# Nanobody edits at a helix-and-loop site on a DUF2786 protein

A helix-borne methionine, its flexible nonpolar side chain within reach of a binder, was the most distinctive residue of this site on a DUF2786 domain-containing protein from Rhodobacterales. The same helix carried two isoleucines, an asparagine and a serine, while a nearby loop presented a phenylalanine and an arginine.

Target sequence: MPDEAKIAELSQAIATLGPKVDPSEARRAARIAVEYPRRLAMEYGVTDPPIIHNMKVNSGLRPRGLCWHWARDMAARLNQEDFQTLELHHSIANADTTFRIEHSSIVISAQGNNMYDGLILDPWRYGGALYWGAPLQDTSYKWRPRQEVWDYKRELRAGLNPAPL

Starting nanobody sequence: EVQLVESGGGLVQPGGSLRLSCAASGRTDSILILGWFRQAPGKGRELVASITVFDGYKYYPDSVEGRFTISRDNAKRMVYLQMNSLRAEDTAVYYCAAYAETGGGGSTIYWGQGTQVTVSS

Predicted complex (target, then binder):
């Protein structure tokens, strides 16, 4: 699917996140979300499947491109837009899953809504080709708010027995 | 913590073969990728093979594609590197490596001590 078609589809999805979402903000967010990961992939030197790239980053063969690098860079770029009708959330999946990497991504929602009413914007999963969709419909990852995951981990390190995620 | 112990290095003639072995122990449930790196004198380490634990995906750089094969025995917690058609430029210390998740949401590489492979007539 060409990027302009992806942008148009995502723009419509973002615009329908709430009745007060500004269509011009939705179009700007969609364009950035589709195009900026392409630029990041070049800057990170992505030429491999994403998890192999992670290994190369941690071994010093690539400068950047871990899951949380993508999430941080995406959030930073989108935050430059100072959206008034949209809001970003940080999410984490697989924080308590063996044999799967912990995965970080951002969610865009209508201003004031929680992350479960938004759309995951995952630039890492396909190496700079954006995946987006409803968080609860993602069959690959069970997304949770980042703060919930951080609270869970803090309790584990303190010797408490927190409820599973 | 993950511990890795390599074996199988040695002296071999050009065109020959060797099989490297790596035994993994400790918190092996945290391992995401097992792999082999090599380091020739005066050079940086380079990845020569890896296998992803979740789906078994294997990766090789062009320099060894078709000559090296990584495999894994999950029951024995072993990973192997079959090296065929060896060349002088394959001479290096070979390291087993495990890319593993840490408890803080990050990841790290664990390294074995290395095994010397020398390809010489």
């Amino acid at each position: 699917m060409p990027d302009e078609a992806k942008i148009a589809e995502l723009s419509q999805a973002i615009a329908t996140l709430g009745p007060k979402v500004d269509p011009s903000e939705a179009r700007r967010a969609a364009r950035i979300a589709v195009e900026y990961p392409r630029r990041l992939a070049m800057e990170y030197g992505v030429t491999d499947p994403p998890i192999i790239h992670n290994m190369k980053v941690n071994s010093g063969l690539r400068p950047r491109g871990l899951c949380w690098h993508w999430a941080r860079d995406m959030a930073a770029r989108l935050n430059q837009e100072d959206f008034q009708t949209l809001e970003l959330h940080h999410s984490i999946a697989n924080a308590d899953t063996t044999f799967r990497i912990e995965h970080s991504s951002i969610v865009i929602s209508a201003q004031g809504n929680n992350m479960y009413d938004g759309l995951i914007l995952d630039p890492w999963r396909y190496g700079g080709a954006l995946y987006w969709g409803a968080p609860l419909q993602d069959t690959s990852y069970k997304w949770r708010p980042r703060q919930e995951v951080w609270d869970y981990k803090r309790e584990l390190r303190a010797g408490l027995n927190p409820a599973p995620l | 913590e993950v511990q890795l112990v390599e074996s199988g290095g040695g002296l071999v003639q050009p065109g020959g073969s060797l099989r490297l072995s790596c035994a993994a122990s400790g918190r092996t449930d945290s391992i995401l990728i097992l792999g082999w790196f090599r380091q020739a004198p005066g050079k940086g380490r380079e990845l020569v093979a890896s296998i992803t634990v979740f789906d078994g995906y294997k990766y090789y750089p062009d320099s060894v594609e078709g000559r090296f094969t990584i495999s894994r025995d999950n029951a024995k917690r072993m990973v192997y590197l079959q090296m065929n058609s060896l060349r002088a430029e394959d001479t290096a210390v070979y390291y087993c490596a495990a890319y593993a998740e840490t408890g803080g949401g990050g990841s790290t590489i664990y390294w074995g001590q290395g095994t010397q492979v020398t390809v010489s007539s």

Every structure and every effect on binding came from a predictive model and its assessment of the interface, not from measurement. Residues are numbered sequentially along each chain, not by an antibody scheme. Each mutant was made from and compared with the working design, the best sequence up to that point.

In the starting complex, binder residues Ile33, Phe37, Tyr99 and Ile109 surrounded that methionine, target Met55. Binder Leu32, Val53 and Phe54 met the target loop from Phe99 to Ile101, and binder Tyr57 and Tyr59 lay near the start of the helix.

## T52L

The CDR2 edit T52L was predicted to weaken binding and was dropped. Binder Thr52 had only grazed target Ile51 and Ile52. Leucine would seem a reasonable partner for these nonpolar residues, yet the mutant could not be placed reliably on the target, leaving no contacts to explain the loss.

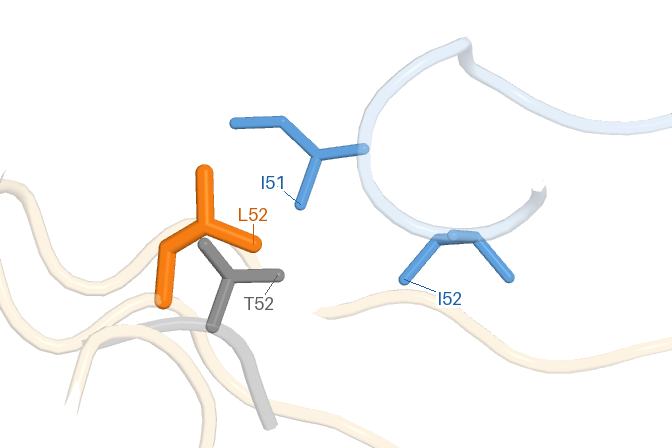
T52L beside target Ile51 and Ile52, with the old side chain in gray, the new one in orange and target residues in blue. Each close-up shows one of several predicted models, with close polar atoms joined by dashes; only those that persist from model to model count as bonds in the text.

## F54W

The calculation disfavored F54W, also in CDR2, and the starting sequence remained the working design. Binder Phe54 had rested against target Arg100, a common pairing of an aromatic ring with arginine. The bulkier indole may have fitted poorly, although no dependable structure of the complex emerged to confirm this.

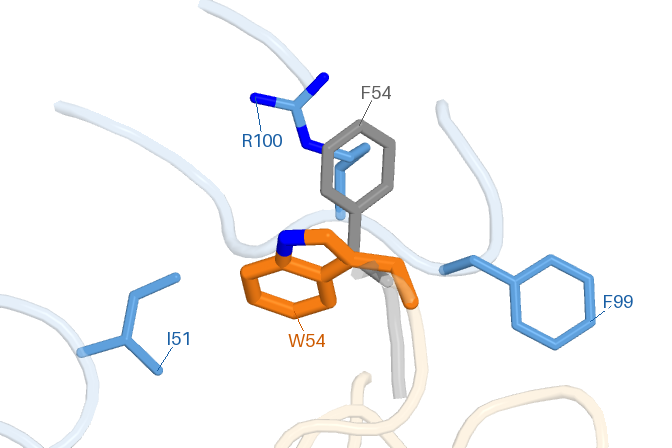
F54W with target Ile51, Phe99 and Arg100.

## T52I+E101K

Combining T52I in CDR2 with E101K in CDR3 was predicted to strengthen binding greatly, and both edits were carried forward. Binder Glu101 had sat close to target Glu102, placing like charges together. Lys101 removed that pairing, donated hydrogen bonds to the backbone of target Asn94, Thr97 and Arg100, and lay against Thr98 and Arg100. A lysine ammonium group is well suited to a loop with exposed carbonyl oxygens.

Binder Ile52, branched near the backbone like threonine but wholly nonpolar, made fuller contact with target Ile51 and Ile52. Elsewhere, binder Leu47 reached target Met55, and binder Ser107 bonded to target Asn58 through its backbone instead of its side chain. The gain could not be apportioned between the two edits.

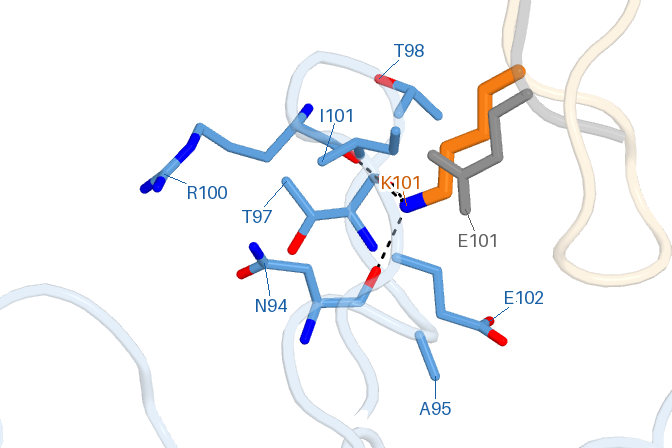
E101K with target Asn94, Thr97, Thr98, Arg100 and Glu102.

## L32R

The CDR1 mutant L32R was predicted to bind far more weakly and was discarded. Binder Leu32 had nestled against target Phe99, Arg100 and Ile101, whereas the arginine mutant had no well-defined binding position. A positive charge was probably unwelcome on a largely nonpolar patch beside the target's own arginine.

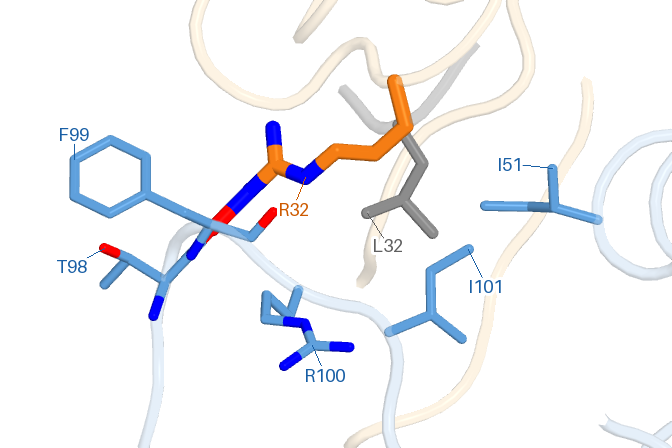
L32R with target Ile51, Phe99, Arg100 and Ile101.

## S50N+Y59D

The CDR2 pair S50N+Y59D was strongly disfavored by the calculation, so neither edit was kept. Binder Asn50 contacted target Ile52, which serine had only brushed. However, binder Tyr59 had covered target Asp48 and Ile52, and Asp59 exchanged those contacts for a negative charge close to Asp48. Binder Tyr57 also left target Pro49, and the backbone bond from binder Ser107 to target Asn58 disappeared. Repulsion and the missing ring were plausible causes, though Asn50 may have contributed.

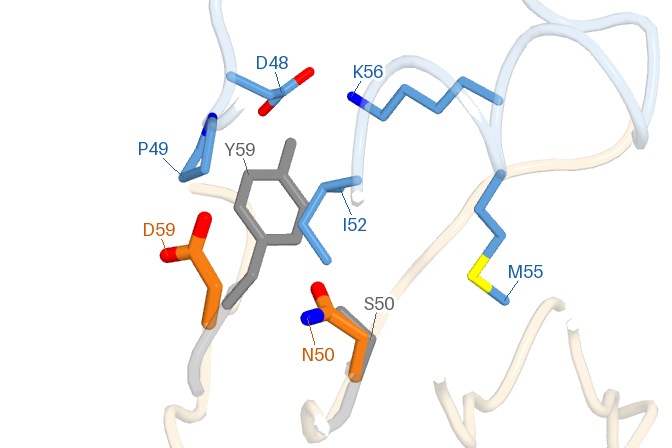
S50N and Y59D with target Asp48, Pro49, Ile52, Met55 and Lys56.

## Y99D

With Y99D in CDR3, the nanobody was predicted to bind more tightly, and this mutant became the working design. Binder Tyr99 had touched target Asn54, Met55 and Asn58 and hydrogen-bonded to Asn58. The smaller aspartate retained all but the Asn54 contact, and binder Ser107 regained its side-chain bond to Asn58. Contacts from binder Ile33 to target Ile52 and from binder Leu47 to target Met55 were lost. A compact polar arrangement around the Asn58 amide may have outweighed these losses.

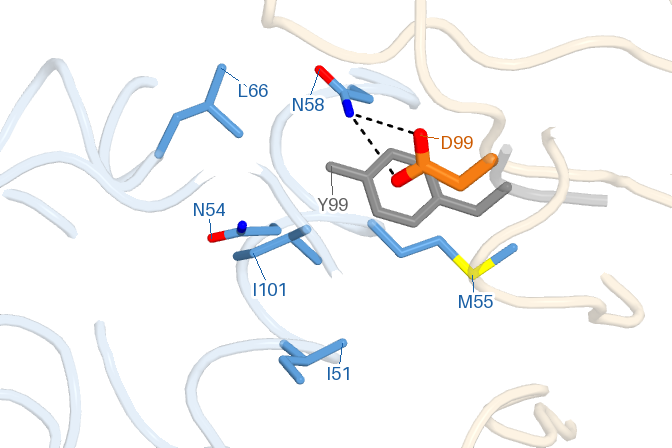
Y99D with target Asn54, Met55, Asn58 and their neighbors.

## D29Q+T108S

With D29Q in CDR1 and T108S in CDR3, predicted binding was essentially unchanged, and the pair was not adopted. Binder Gln29 settled against target Phe99, which aspartate had scarcely reached. Binder Thr108 had skimmed target Asn58, while serine made no consistent contact. Both positions appeared peripheral, although small opposing effects could have cancelled.

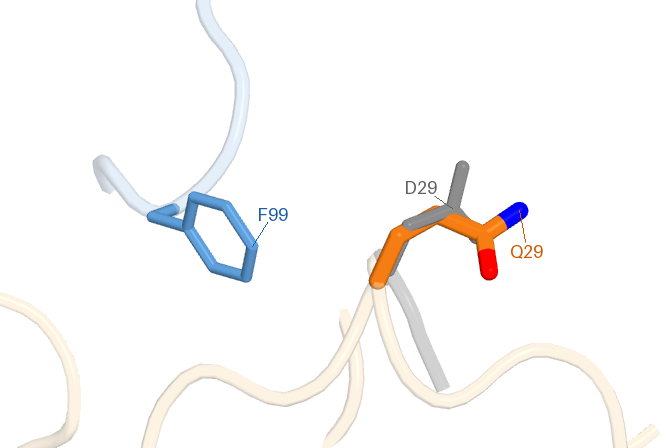
D29Q beside target Phe99.

## S50D+D99T

Pairing S50D in CDR2 with D99T in CDR3 was predicted to weaken binding sharply, and the working design stood. Binder Ser50 had lain at the fringe of target Ile52 and Met55, and binder Asp99 had touched Met55 and bonded to Asn58. The mutant gave no trustworthy bound structure. Burying a carboxylate beside nonpolar residues, disturbing the Asn58 bond, or both could have been responsible.

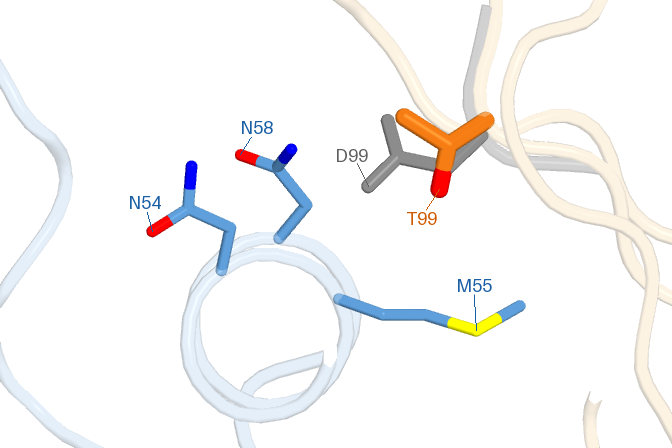
D99T laid onto the earlier design's pose, with target Asn54, Met55 and Asn58.

## F54L+Y59M

The CDR2 pair F54L+Y59M was neither favored nor disfavored by the calculation and was not carried forward. Binder Leu54 maintained the contact with target Arg100. Binder Met59 gave up the hydrogen bond that tyrosine now made to target Asp48 but lay across Asp48, Pro49 and Ile52, and binder Ile33 recovered its contact with target Ile52. Neither position seemed to require an aromatic ring when another nonpolar side chain covered the same surface.

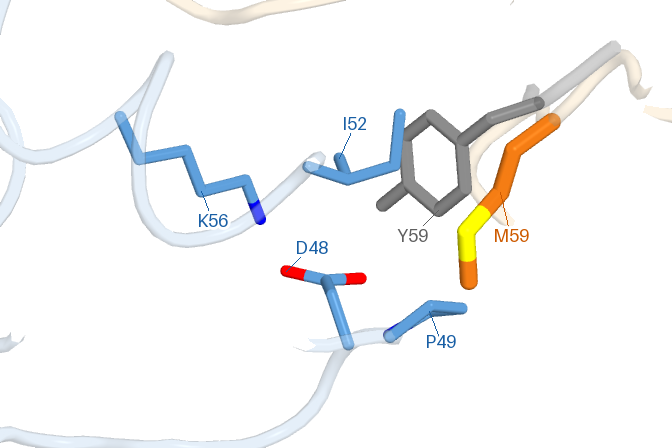
Y59M with target Asp48, Pro49, Ile52 and Lys56.

## G104R+G105S

The adjacent CDR3 edits G104R+G105S left predicted binding about the same, and both glycines stayed. Before and after the change, binder residue 104 made only glancing contact with target Lys153, as did residue 105 with target Glu102 and Lys153. The added side chains apparently found no useful partner.

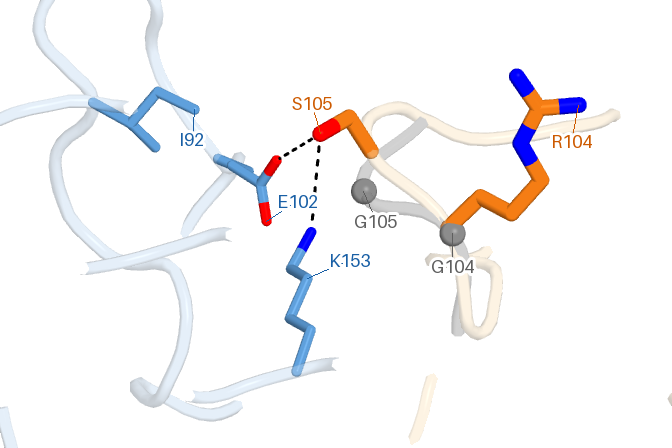
G104R and G105S with target Ile92, Glu102 and Lys153.

## I109E

I109E, near the end of CDR3, was heavily disfavored by the calculation and was rejected. Binder Ile109 had spanned target Met55, Asn58 and Ser59. Glutamate kept the latter two contacts and added a hydrogen bond to the Ser59 backbone, but lost Met55. The new bond probably could not repay the loss of nonpolar cover on the methionine and the cost of drawing a carboxylate out of water.

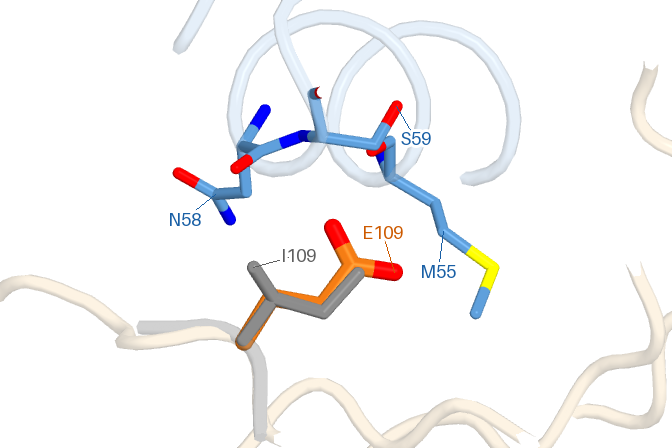
I109E with target Met55, Asn58 and Ser59.

## T108R

The CDR3 mutant T108R was predicted to bind about as well as the working design, which was retained. Arginine, like threonine, made only marginal contact with target Asn58. In contrast to its neighbor at 109, this side chain probably faced solvent, where a charge costs little.

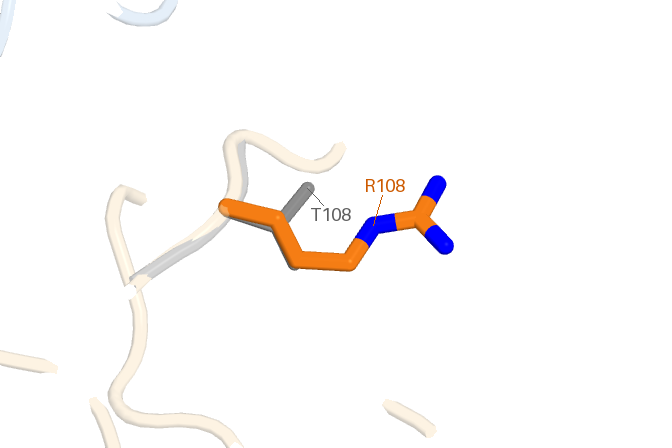
T108R, with no target residue close enough to be drawn.

## Y59F+G105N

For Y59F in CDR2 combined with G105N in CDR3, no appreciable change in binding was predicted, and neither edit was kept. Binder Phe59 lacked the hydroxyl that had bonded to target Asp48 but covered Asp48, Pro49 and Ile52, again suggesting that this bond was dispensable. Binder Asn105 traded faint contacts with target Glu102 and Lys153 for an equally faint one with Trp150. The backbone of binder Gly104 gained a hydrogen bond to target Lys153 without evident net benefit.

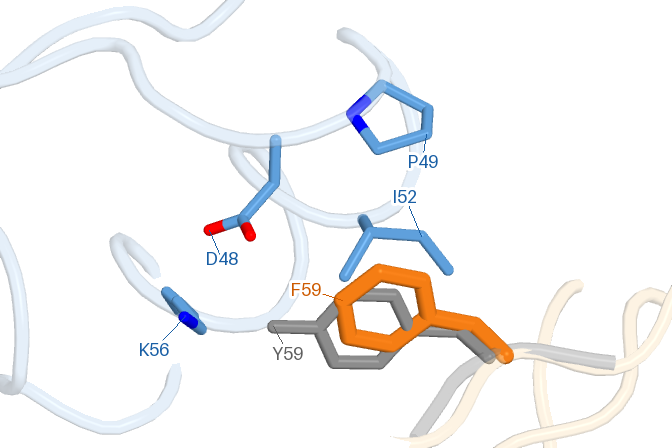
Y59F with target Asp48, Pro49, Ile52 and Lys56.

## K101L

The CDR3 edit K101L was predicted to weaken binding, so lysine was retained. Binder Lys101 had bonded to the backbone of target Asn94, Thr97 and Arg100 and lain alongside Glu102. Leucine instead made nonpolar contacts with target Phe99 and Ile101. Meanwhile, binder Leu32 lost target Phe99 and Arg100, and binder Val53 also lost Phe99.

New backbone bonds from binder Gly104 to target Lys153 and from binder Gly105 to target Glu102 did not compensate. Because leucine also avoids repelling Glu102, this single edit suggested that lysine contributed interactions of its own beyond removing a negative charge.

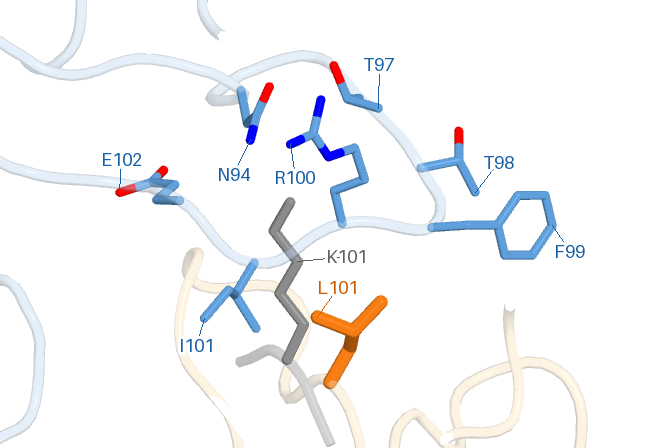
K101L with target Asn94, Thr97, Phe99, Arg100, Ile101 and Glu102.

## I52W+A97L

Together, I52W in CDR2 and A97L in CDR3 were predicted to weaken binding severely, and both were dropped. Binder Ile52 had fitted against target Ile51 and Ile52, while binder Ala97 had just reached target Met55. Either enlargement could have crowded the helix, but the mutant's placement was too uncertain to reveal a cause.

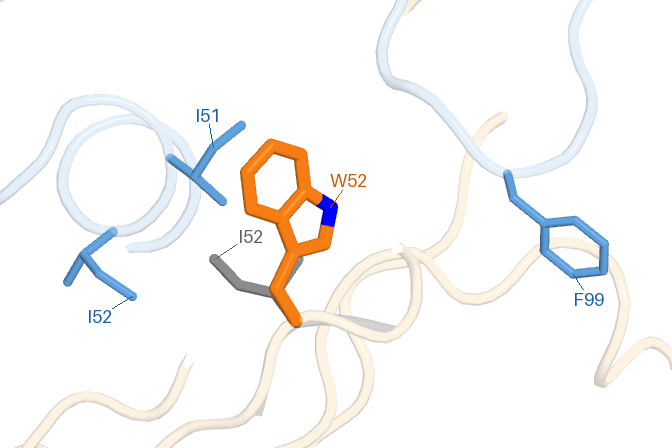
I52W with target Ile51, Ile52 and Phe99.

## S50F+K101V

The mutant carrying S50F in CDR2 and K101V in CDR3 was predicted to bind more weakly and was set aside. Binder Phe50 engaged target Met55 more fully than serine had. Binder Ile33, Leu47 and Gly104 also gained contacts, with target Ile52, Met55 and Lys153, respectively.

Binder Val101 touched target Phe99 and Arg100 but could not reproduce the lysine's hydrogen bonds, and binder Leu32 and Val53 lost the same loop contacts as in K101L. That resemblance pointed to the missing lysine, although the effect of Phe50 was not isolated.

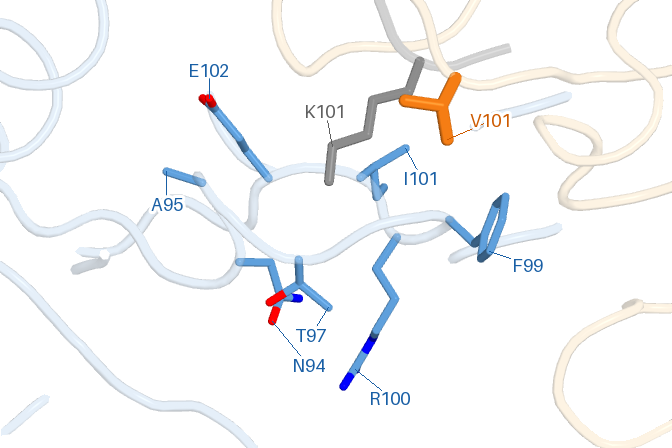
K101V with target Asn94, Thr97, Phe99, Arg100 and Glu102.

## L32M+G35T

The CDR1 pair L32M+G35T was favored by the calculation, and both edits entered the working design. Binder Met32 preserved leucine's contacts with target Phe99, Arg100 and Ile101, while binder Thr35 pressed against target Met55, which glycine had hardly reached. The backbone of binder Gly104 bonded to target Lys153, though binder Tyr57 left target Pro49 and binder Asp99 sat less snugly against target Asn58. Threonine may have filled a gap beside Met55, but neither edit was tested alone.

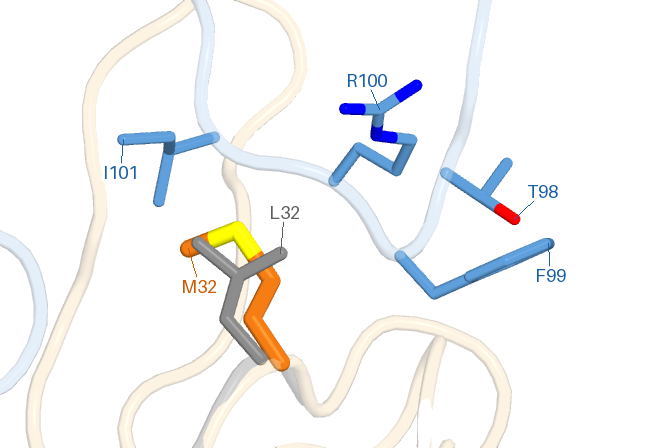
L32M with target Thr98, Phe99, Arg100 and Ile101.

## The resulting design and what the site favored

The best design carried L32M+G35T+T52I+Y99D+E101K. It had a confidently modelled interface and was predicted to bind far more tightly than the starting nanobody.

Final nanobody sequence: EVQLVESGGGLVQPGGSLRLSCAASGRTDSIMILTWFRQAPGKGRELVASIIVFDGYKYYPDSVEGRFTISRDNAKRMVYLQMNSLRAEDTAVYYCAADAKTGGGGSTIYWGQGTQVTVSS

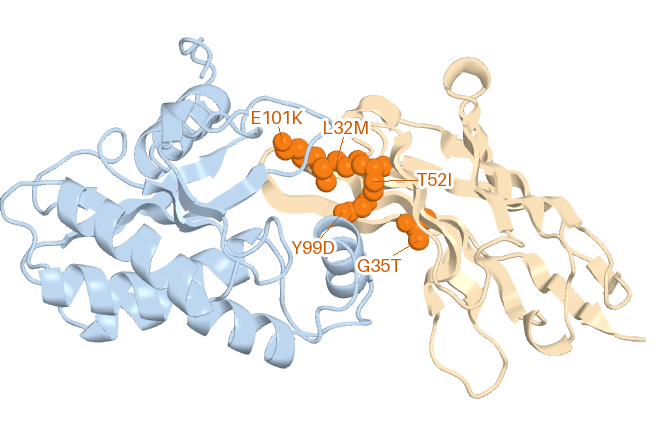
The whole final complex, with the target in pale blue, the binder in pale orange and the side chains that differ from the start as orange spheres.

Along the target helix, the predictions favored designs that enclosed Met55 with binder Ile33, Thr35, Phe37 and Ile109, set binder Ile52 against target Ile51, and offered target Asn58 hydrogen bonds from binder Asp99 and Ser107. At the target loop, they favored binder Lys101 as a donor to the backbone, with nonpolar side chains of moderate size at binder positions 32 and 54. Binder position 59 accepted tyrosine, phenylalanine or methionine, and positions 29, 104, 105 and 108 appeared tolerant.

The calculation disfavored arginine at binder position 32, glutamate at 109, tryptophan at 54, and leucine at 52 or 101. Paired edits also cautioned, less conclusively, against aspartate at 50 or 59 and extra bulk at 52 or 97. Overall, the predictions favored snug nonpolar cover without crowding, with charges confined to positions that had polar partners or faced solvent.